# Fitting a helical minibinder to a bacterial rRNA maturation factor

The surface this binder covers on its target, a bacterial rRNA maturation factor, is part helix and part loop. One side offers mostly nonpolar side chains, while the other includes a serine, a glutamate and an arginine. The 93-residue minibinder lays its second and third helices across this surface.

Target sequence: MIKVLVAKKNNYPVSVPKIKRVMSKFFTEQGIVSDADVNIMVVGEKEMLRIGRKYLSKKEPIHNVLSFVSGDIKKPFIDPPDRVLHLGDIAVCYPVAVKEACEEGILVEEKVIELLIHGAYHLLGVHHE

Starting binder: MDILERAEESLSRAKEFVAAVEKAGSPEAVGMTFEEAKNEAHAYFKEVVSFLKEAKAAGESEELIAELEKVLEETAGELQRFLNFHEALEAAQ

Predicted structure:
């Protein structure tokens, strides 16, 4: 079973049930067959800047999504016999997602999901173009 | 009416629309399909998008742009409130 944990800074309005369903389905489709978890954080610009500067060596503009691989994932898709596979963390910046959805003419919900899937590909080490 | 007031009117209409659908219990109870109701809520968001683009093109102040971005975020929130309401209806079936 893939457990998707969602934390929302400043109570940003997203569909937590839809995020859980879509992300659980995505990881299952990528071949995660053991019990696993992933942490998703929906954050503002200030928190995303802190996360980016703290975990990256460069000063960068505000990222739309960042992901951080757990040590467990470095040997991915090996069936762990007795414990939960920790996939890592994905942070999405809600205000940036709103601005990008605005520019692309799509729903914010669609943009948030798109960014989370992109971050999930990064967790699994799969390049997504 | 200035551009911020127009954007705030769009947000107000989004809030009224979503509240009316919730009070009625479904889009169908106000004579709309889900898709029609979604498109109306989305249209209010698109209006605010249009106002923000207009303000940027006109070279408006950073303060006005920030206020419009806040209204945009709130309007996106109303659209999500509608989507969440409908999802809860679907789950109850």
């Amino acid at each position: 079973m893939i457990k998707v944990l969602v934390a929302k800074k400043n109570n940003y309005p997203v569909s937590v049930p839809k995020i859980k369903r879509v992300m659980s389905k995505f990881f299952t489709e990528q071949g995660i067959v053991s019990d696993a978890d992933v942490n998703i954080m929906v954050v503002g610009e200030k928190e995303m800047l802190r996360i980016g500067r703290k975990y990256l060596s460069k000063k960068e503009p505000i990222h739309n999504v960042l992901s951080f691989v757990s040590g467990d994932i470095k040997k991915p898709f090996i069936d762990p016999p007795d414990r939960v596979l920790h996939l890592g963390d994905i942070a999405v910046c809600y205000p940036v997602a709103v601005k990008e959805a605005c520019e692309e003419g799509i729903l914010v919900e669609e943009k948030v999901i798109e960014l989370l899937i992109h971050g999930a590909y990064h967790l699994l080490g799969v390049h997504h173009e | 009416m200035d551009i911020l007031e127009r954007a705030e009117e769009s947000l107000s209409r989004a809030k009224e629309f979503v509240a009316a659908v919730e009070k009625a219990g479904s889009p169908e109870a106000v004579g709309m399909t889900f898709e029609e109701a979604k498109n109306e809520a989305h249209a209010y968001f698109k209006e605010v998008v249009s106002f923000l683009k207009e303000a940027k093109a006109a070279g408006e102040s950073e303060e006005l742009i920030a206020e419009l971005e806040k209204v945009l975020e709130e309007t996106a929130g109303e659209l999500q409130r509608f989507l969440n309401f409908h999802e809860a209806l679907e789950a109850a079936q």

All structures and binding effects here come from computation, not measurement. Each trial alters the template, meaning the best design so far, and its changes carry forward only if it ranks higher. Residues belong to the binder unless marked as the target's.

## Leu79 to Arg and Gln80 to Ile

There is reason to expect that Leu79 to Arg with Gln80 to Ile makes binding much weaker. On the template's third helix, Leu79 rests against target Leu107, while Gln80 lies against target Pro13 and Val14 and hydrogen-bonds to target Glu109. The variant has no reliable pose. Isoleucine cannot make that hydrogen bond, which may be part of the cost.

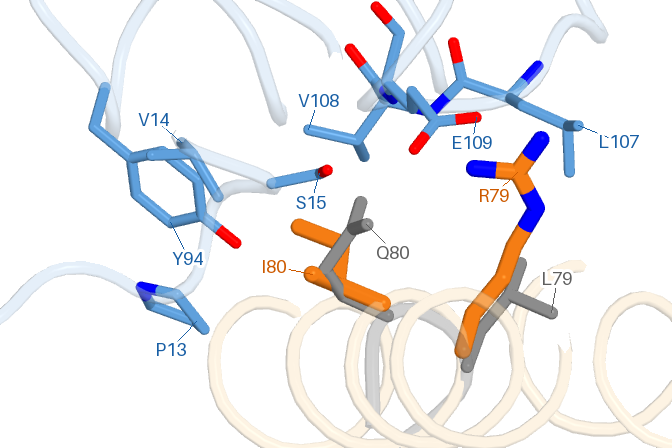
Leu79 to Arg and Gln80 to Ile on the template's pose, with old side chains gray, new ones orange, and target residues, including Leu107 and Glu109, blue. The close-ups each come from a single predicted structure, whose polar contacts are dashed; the description keeps to bonds found in a majority of the models.

## Leu83 to Pro and Glu87 to Ile

Leu83 to Pro with Glu87 to Ile is expected to weaken the complex severely. Leu83 only grazes the target, but Glu87 hydrogen-bonds to target Ser15 and forms a salt bridge with target Arg21. No convincing complex emerges, plausibly because isoleucine removes both polar links while proline disrupts the third helix.

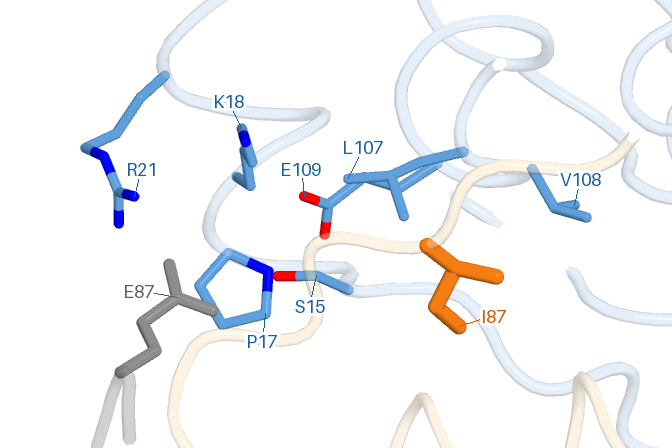
Glu87 to Ile on the template's pose, near target Ser15 and Arg21.

## Glu69 to Phe and Leu79 to Glu

With Glu69 changed to Phe and Leu79 to Glu, predicted binding is greatly improved. Glu69, on the third helix, forms a salt bridge with target Lys99. Phenylalanine gives up that pairing but stays against the lysine and also covers target Pro95 and Val98. Glu79 keeps only a faint touch on target Leu107, and Ala76 gains contact with target Val108.

Burying nonpolar surface under the ring is the likeliest benefit, though neither change is tested alone. Both enter the template.

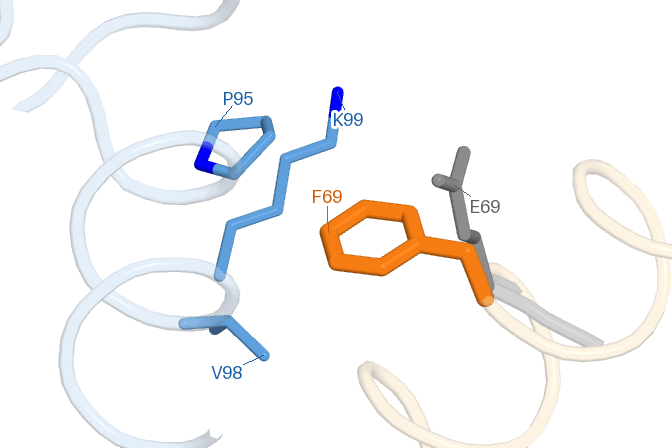
Glu69 to Phe beside target Pro95, Val98 and Lys99.

## Glu73 to Asp and Gln80 to Asn

The variant with Glu73 to Asp and Gln80 to Asn shows a large predicted loss of affinity. Each side chain keeps its chemistry but loses a carbon, and the binder cannot be placed with confidence. Reach may matter, since Glu73 extends to target Tyr94 and Gln80 to target Glu109.

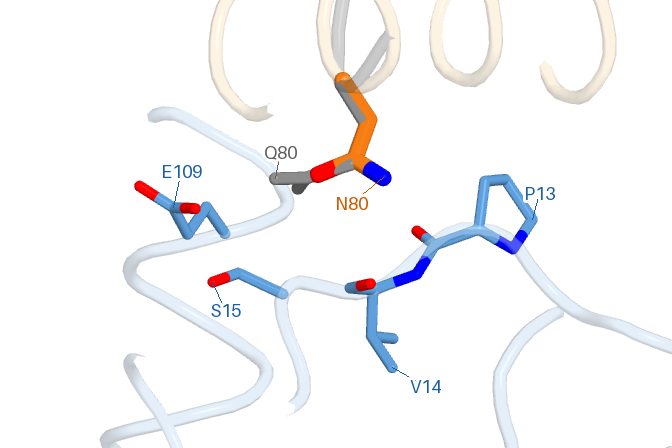
Gln80 to Asn on the template's pose, near target Pro13, Val14 and Glu109.

## Gly77 to Ser and Asn84 to His

As for Gly77 to Ser with Asn84 to His, the pair sharply weakens computed affinity. Gly77 skims target Pro13 and Tyr94, and in this template Asn84 hydrogen-bonds to the backbone of target Val14. Larger side chains might crowd this close approach, but the variant's pose is too uncertain to tell.

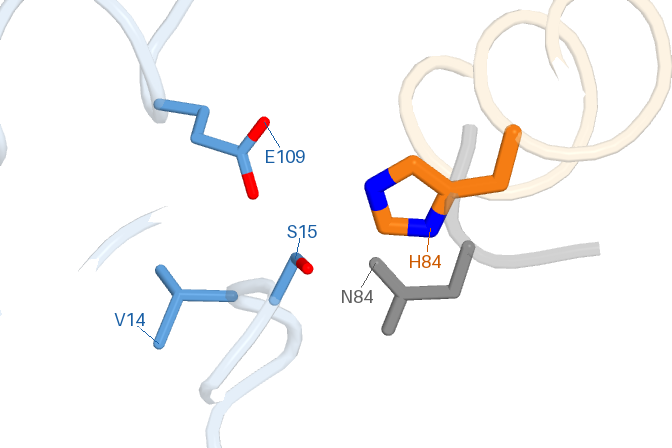
Asn84 to His beside target Val14, Ser15 and Glu109.

## Phe69 to Ile and Asn84 to Ser

If the binder takes Phe69 to Ile and Asn84 to Ser, it is predicted to bind far less strongly. No dependable pose remains. Branched isoleucine may not cover target Pro95 and Val98 as the flat ring does, and serine may fall short of the target's Val14 backbone.

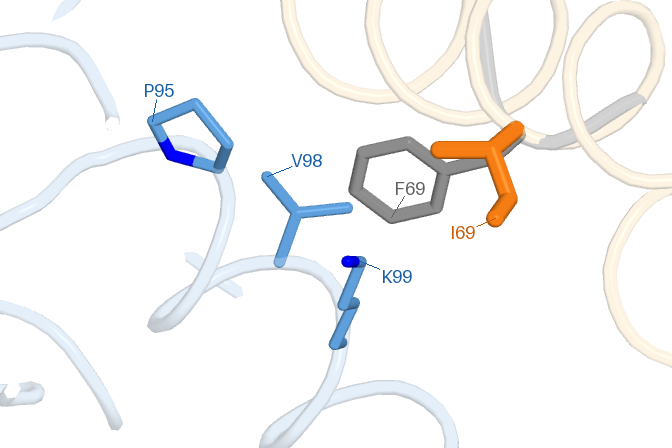
Phe69 to Ile on the template's pose, near target Pro95, Val98 and Lys99.

## Gln80 to Tyr and Asn84 to Glu

We can expect Gln80 to Tyr with Asn84 to Glu to make binding much weaker. Both original amides form hydrogen bonds, to target Glu109 and the target's Val14 backbone respectively. The variant's placement is unresolved, but a bulky ring and an extra negative charge near that glutamate could each fit poorly.

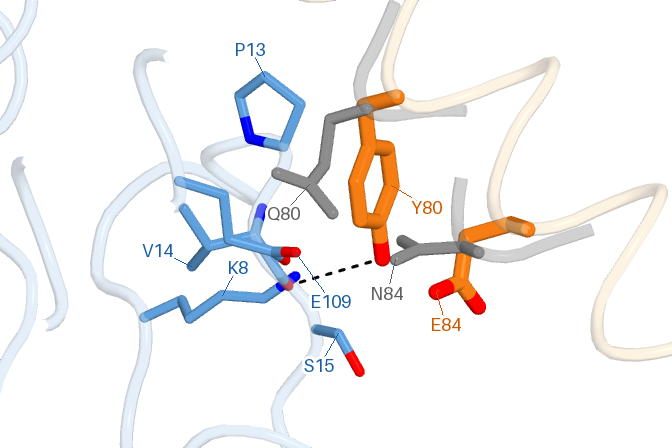
Gln80 to Tyr and Asn84 to Glu near target Pro13, Val14, Ser15 and Glu109.

## Glu73 to Arg and Gln80 to Glu

Glu73 to Arg with Gln80 to Glu is expected to weaken the complex greatly. The charge against target Tyr94 reverses, and the amide that bonds to target Glu109 becomes an acid. Repulsion between the two glutamates could help explain why no clear pose appears.

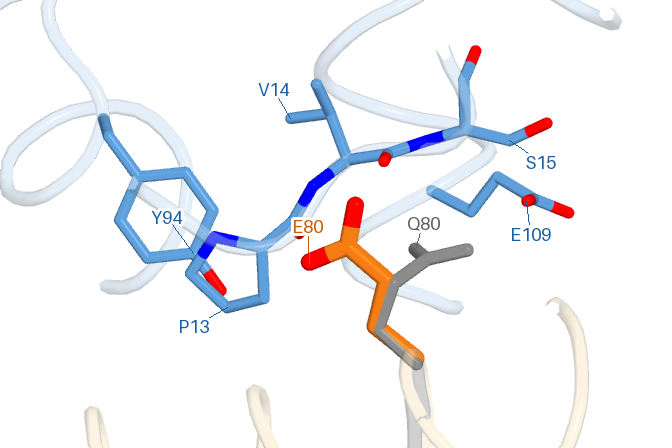
Gln80 to Glu on the template's pose, near target Pro13, Val14 and Glu109.

## Phe69 to His and Glu87 to Arg

With Phe69 changed to His and Glu87 to Arg, modelled binding is badly compromised. Histidine offers target Pro95 and Val98 a smaller, more polar ring, and arginine replaces the salt bridge partner of target Arg21 with a like charge. Either could account for the lack of a trustworthy pose.

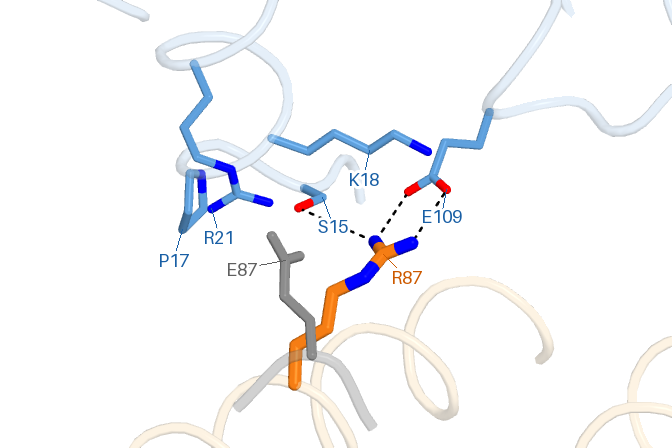
Glu87 to Arg near target Ser15, Lys18 and Arg21.

## Ala76 to Leu and Gln80 to Phe

Combining Ala76 to Leu with Gln80 to Phe gives a steep predicted drop in affinity. In the template, Ala76 sits against target Val108 and Gln80 bonds to neighbouring target Glu109. The variant adopts a different pose in which neither new side chain holds a steady contact, suggesting that the original arrangement cannot house the added bulk.

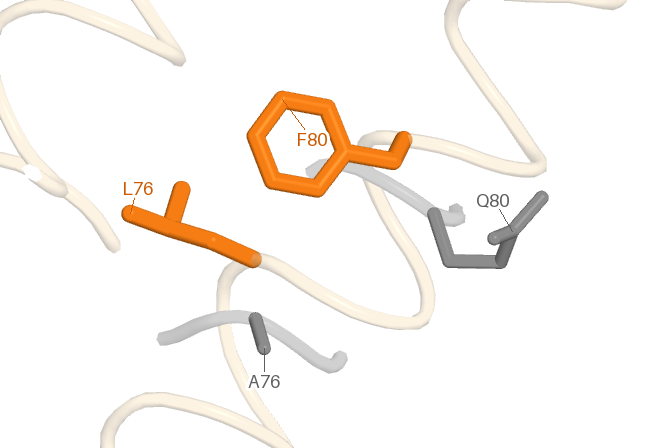
Ala76 to Leu and Gln80 to Phe, with the old binder laid onto the new pose and no target residue drawn.

## Asp2 to Ser and Glu73 to Met

Asp2 to Ser, together with Glu73 to Met, improves computed affinity. Position 2 lies in a loop and makes no lasting target contact in either form. Where Glu73 meets only target Tyr94, methionine also reaches target Pro95 and Val98, the patch that Phe69 covers.

A flexible, nonpolar chain probably suits that patch better than a carboxylate. Although Asn84 loses its hydrogen bond to the target backbone, this variant becomes the template.

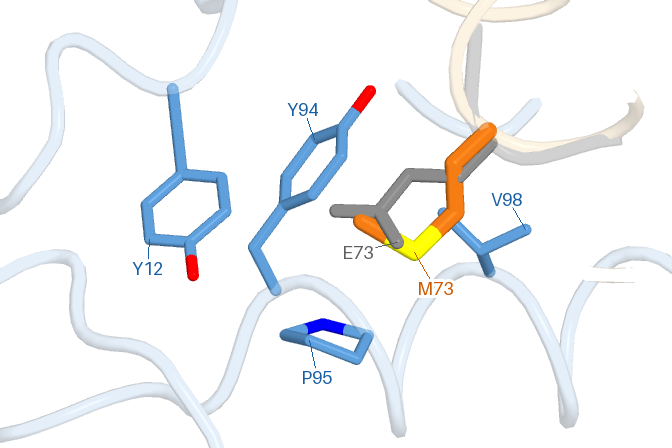
Glu73 to Met beside target Tyr94, Pro95 and Val98.

## Phe69 to Leu and Asn84 to Ser

Given Phe69 to Leu and Asn84 to Ser, the binder is predicted to hold the target far less strongly. Leucine keeps target Lys99 but loses target Pro95 and Val98. Position 84 makes only glancing contact before and after, so the missing ring is the likelier cause.

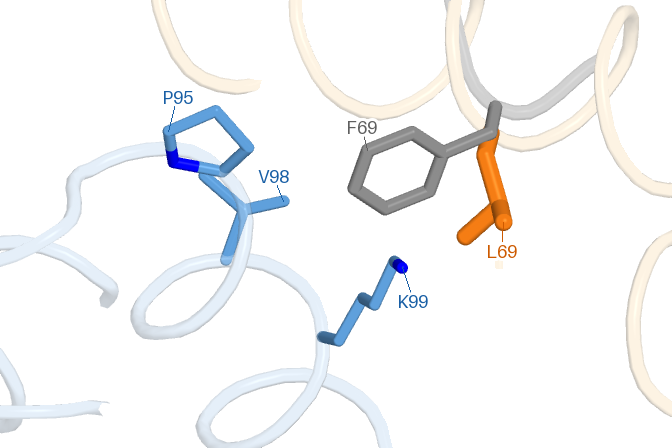
Phe69 to Leu beside target Pro95, Val98 and Lys99.

## Lys38 to Ser and Phe45 to Trp

There are grounds to expect that Lys38 to Ser with Phe45 to Trp makes binding stronger. Both sit on the second helix, where serine gives up the lysine's marginal touch on target Leu107. Phe45 leans on target Val108 in this template, and tryptophan spans both that valine and target Cys102. The broader ring may fill the space better, and both changes carry forward.

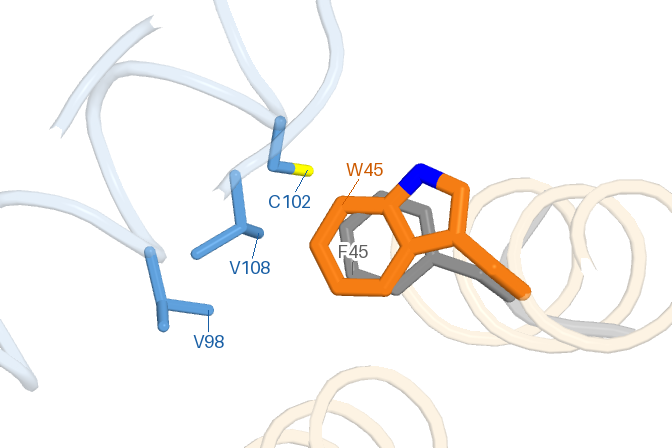
Phe45 to Trp near target Val98, Cys102 and Val108.

## Trp45 to Phe and Val49 to Ser

Trp45 to Phe with Val49 to Ser is expected to leave the complex about as stable as before. The restored phenylalanine contacts target Val98, Cys102 and Val108. Ser49 largely lets go of target Cys102, and Ala76 loses target Val108, but Lys53 now lies against that cysteine and hydrogen-bonds to its backbone. The gains and losses seem to cancel, and the template keeps Trp45 and Val49.

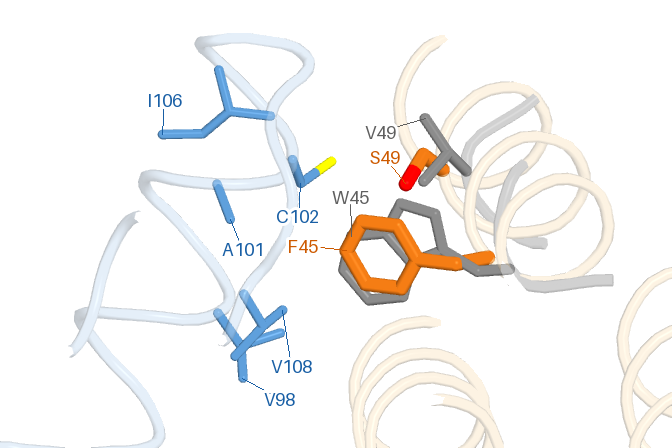
Trp45 to Phe and Val49 to Ser near target Val98, Cys102 and Val108.

## His42 to Ile and Phe69 to Gln

With His42 changed to Ile and Phe69 to Gln, predicted binding suffers heavily. His42 normally rests on target Leu107, and polar glutamine seems a poor substitute for the ring over target Pro95 and Val98. Without a credible pose, the two effects cannot be separated.

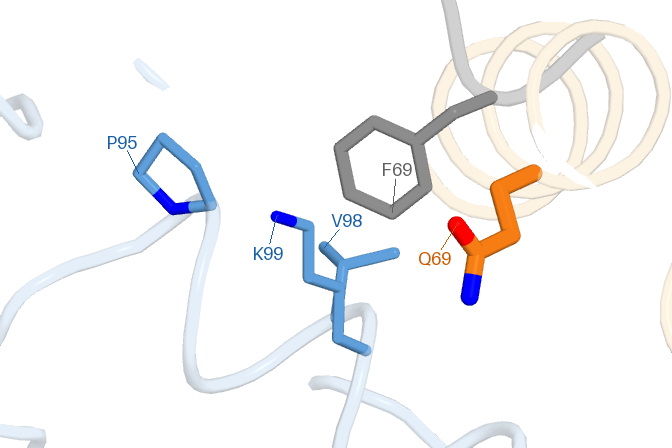
Phe69 to Gln beside target Pro95, Val98 and Lys99.

## Phe69 to Asn and Asn84 to Ser

The variant carrying Phe69 to Asn and Asn84 to Ser shows a large computed loss of affinity. A short amide replaces the ring on the nonpolar patch, the side chain now against target Ser15 shrinks, and the pose becomes uncertain. Ser84 has appeared only alongside the removal of Phe69, so its own effect is unknown.

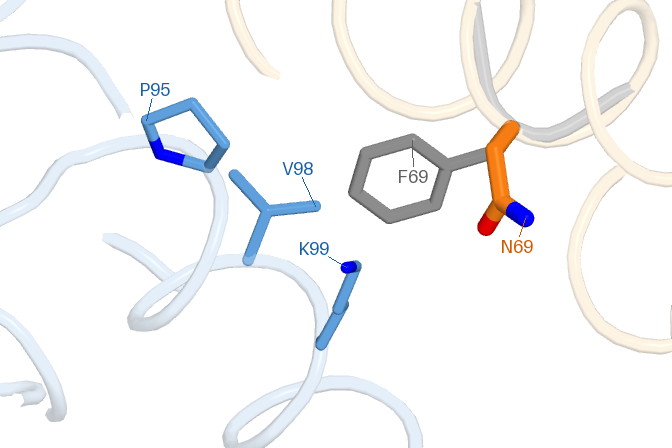
Phe69 to Asn on the template's pose, near target Pro95, Val98 and Lys99.

## Phe69 to Asp and Ala76 to Trp

Phe69 to Asp, paired with Ala76 to Trp, drastically weakens predicted affinity. The binder finds no well-defined position. Aspartate could in principle pair with target Lys99 but cannot supply the ring's nonpolar cover, and tryptophan probably overfills alanine's place against target Val108.

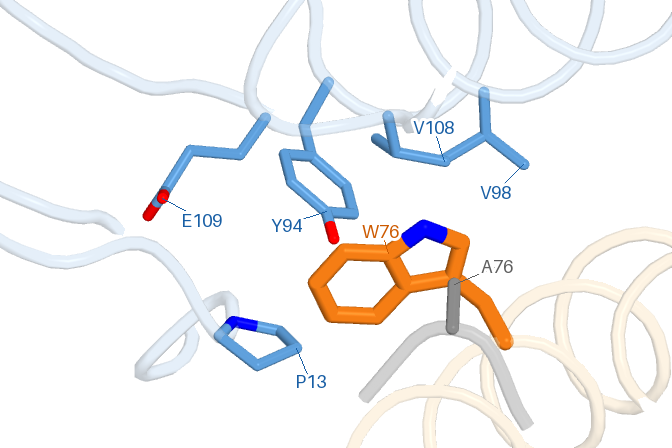
Ala76 to Trp near target Tyr94, Val98 and Val108.

## Met73 to Val and Glu79 to Phe

If the binder takes Met73 to Val and Glu79 to Phe, it is expected to bind much less strongly. Valine is shorter and less at home in a helix, so it may miss methionine's contacts with target Tyr94, Pro95 and Val98. Glu79 only brushes target Leu107, and with no reliable pose the role of its replacement is unclear.

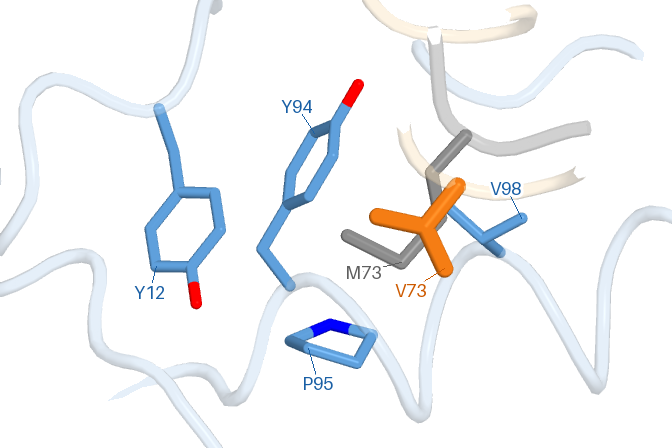
Met73 to Val beside target Tyr94, Pro95 and Val98.

## Leu72 to Phe and Leu83 to Val

There is reason to expect that Leu72 to Phe with Leu83 to Val makes binding far weaker. Leu72 nestles against target Val98 and Cys102, and Leu83 now lies along target Glu109. The ring may be too large and the valine too short, though no firm pose supports either idea.

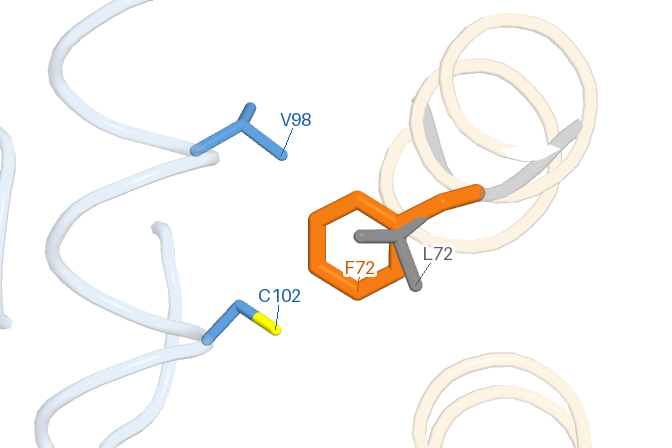
Leu72 to Phe on the template's pose, near target Val98 and Cys102.

## What this target wants from a binder

The best design combines Asp2 to Ser, Lys38 to Ser, Phe45 to Trp, Glu69 to Phe, Glu73 to Met and Leu79 to Glu. It is predicted to bind far better than the start, through a confidently modelled interface.

Final binder: MSILERAEESLSRAKEFVAAVEKAGSPEAVGMTFEEASNEAHAYWKEVVSFLKEAKAAGESEELIAELFKVLMETAGEEQRFLNFHEALEAAQ

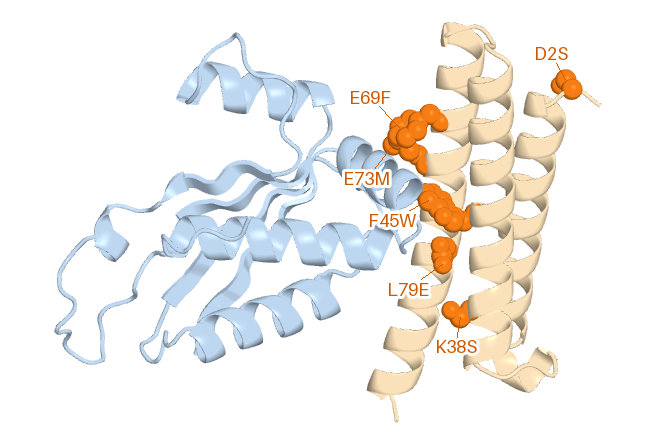
The whole final complex, with the target pale blue, the binder pale orange and side chains that differ from the start as orange spheres.

The predictions favor nonpolar cover over target Tyr94, Pro95 and Val98, supplied by phenylalanine at binder position 69 and a long, flexible methionine at 73. Beside them, Leu72, a small Ala76 and an aromatic ring at 45 cover target Val98, Cys102 and Val108, while His42 meets target Leu107. At the polar end, they favor Gln80 as a hydrogen-bond donor to target Glu109, Asn84 beside target Ser15, and an acidic Glu87 facing target Arg21.

Because the changes come in pairs, individual blame remains an inference. Still, the predictions argue against aliphatic or polar substitutes for Phe69, extra bulk at 72 or 76, shorter side chains at 73, proline in the third helix, and replacing Gln80 or Glu87.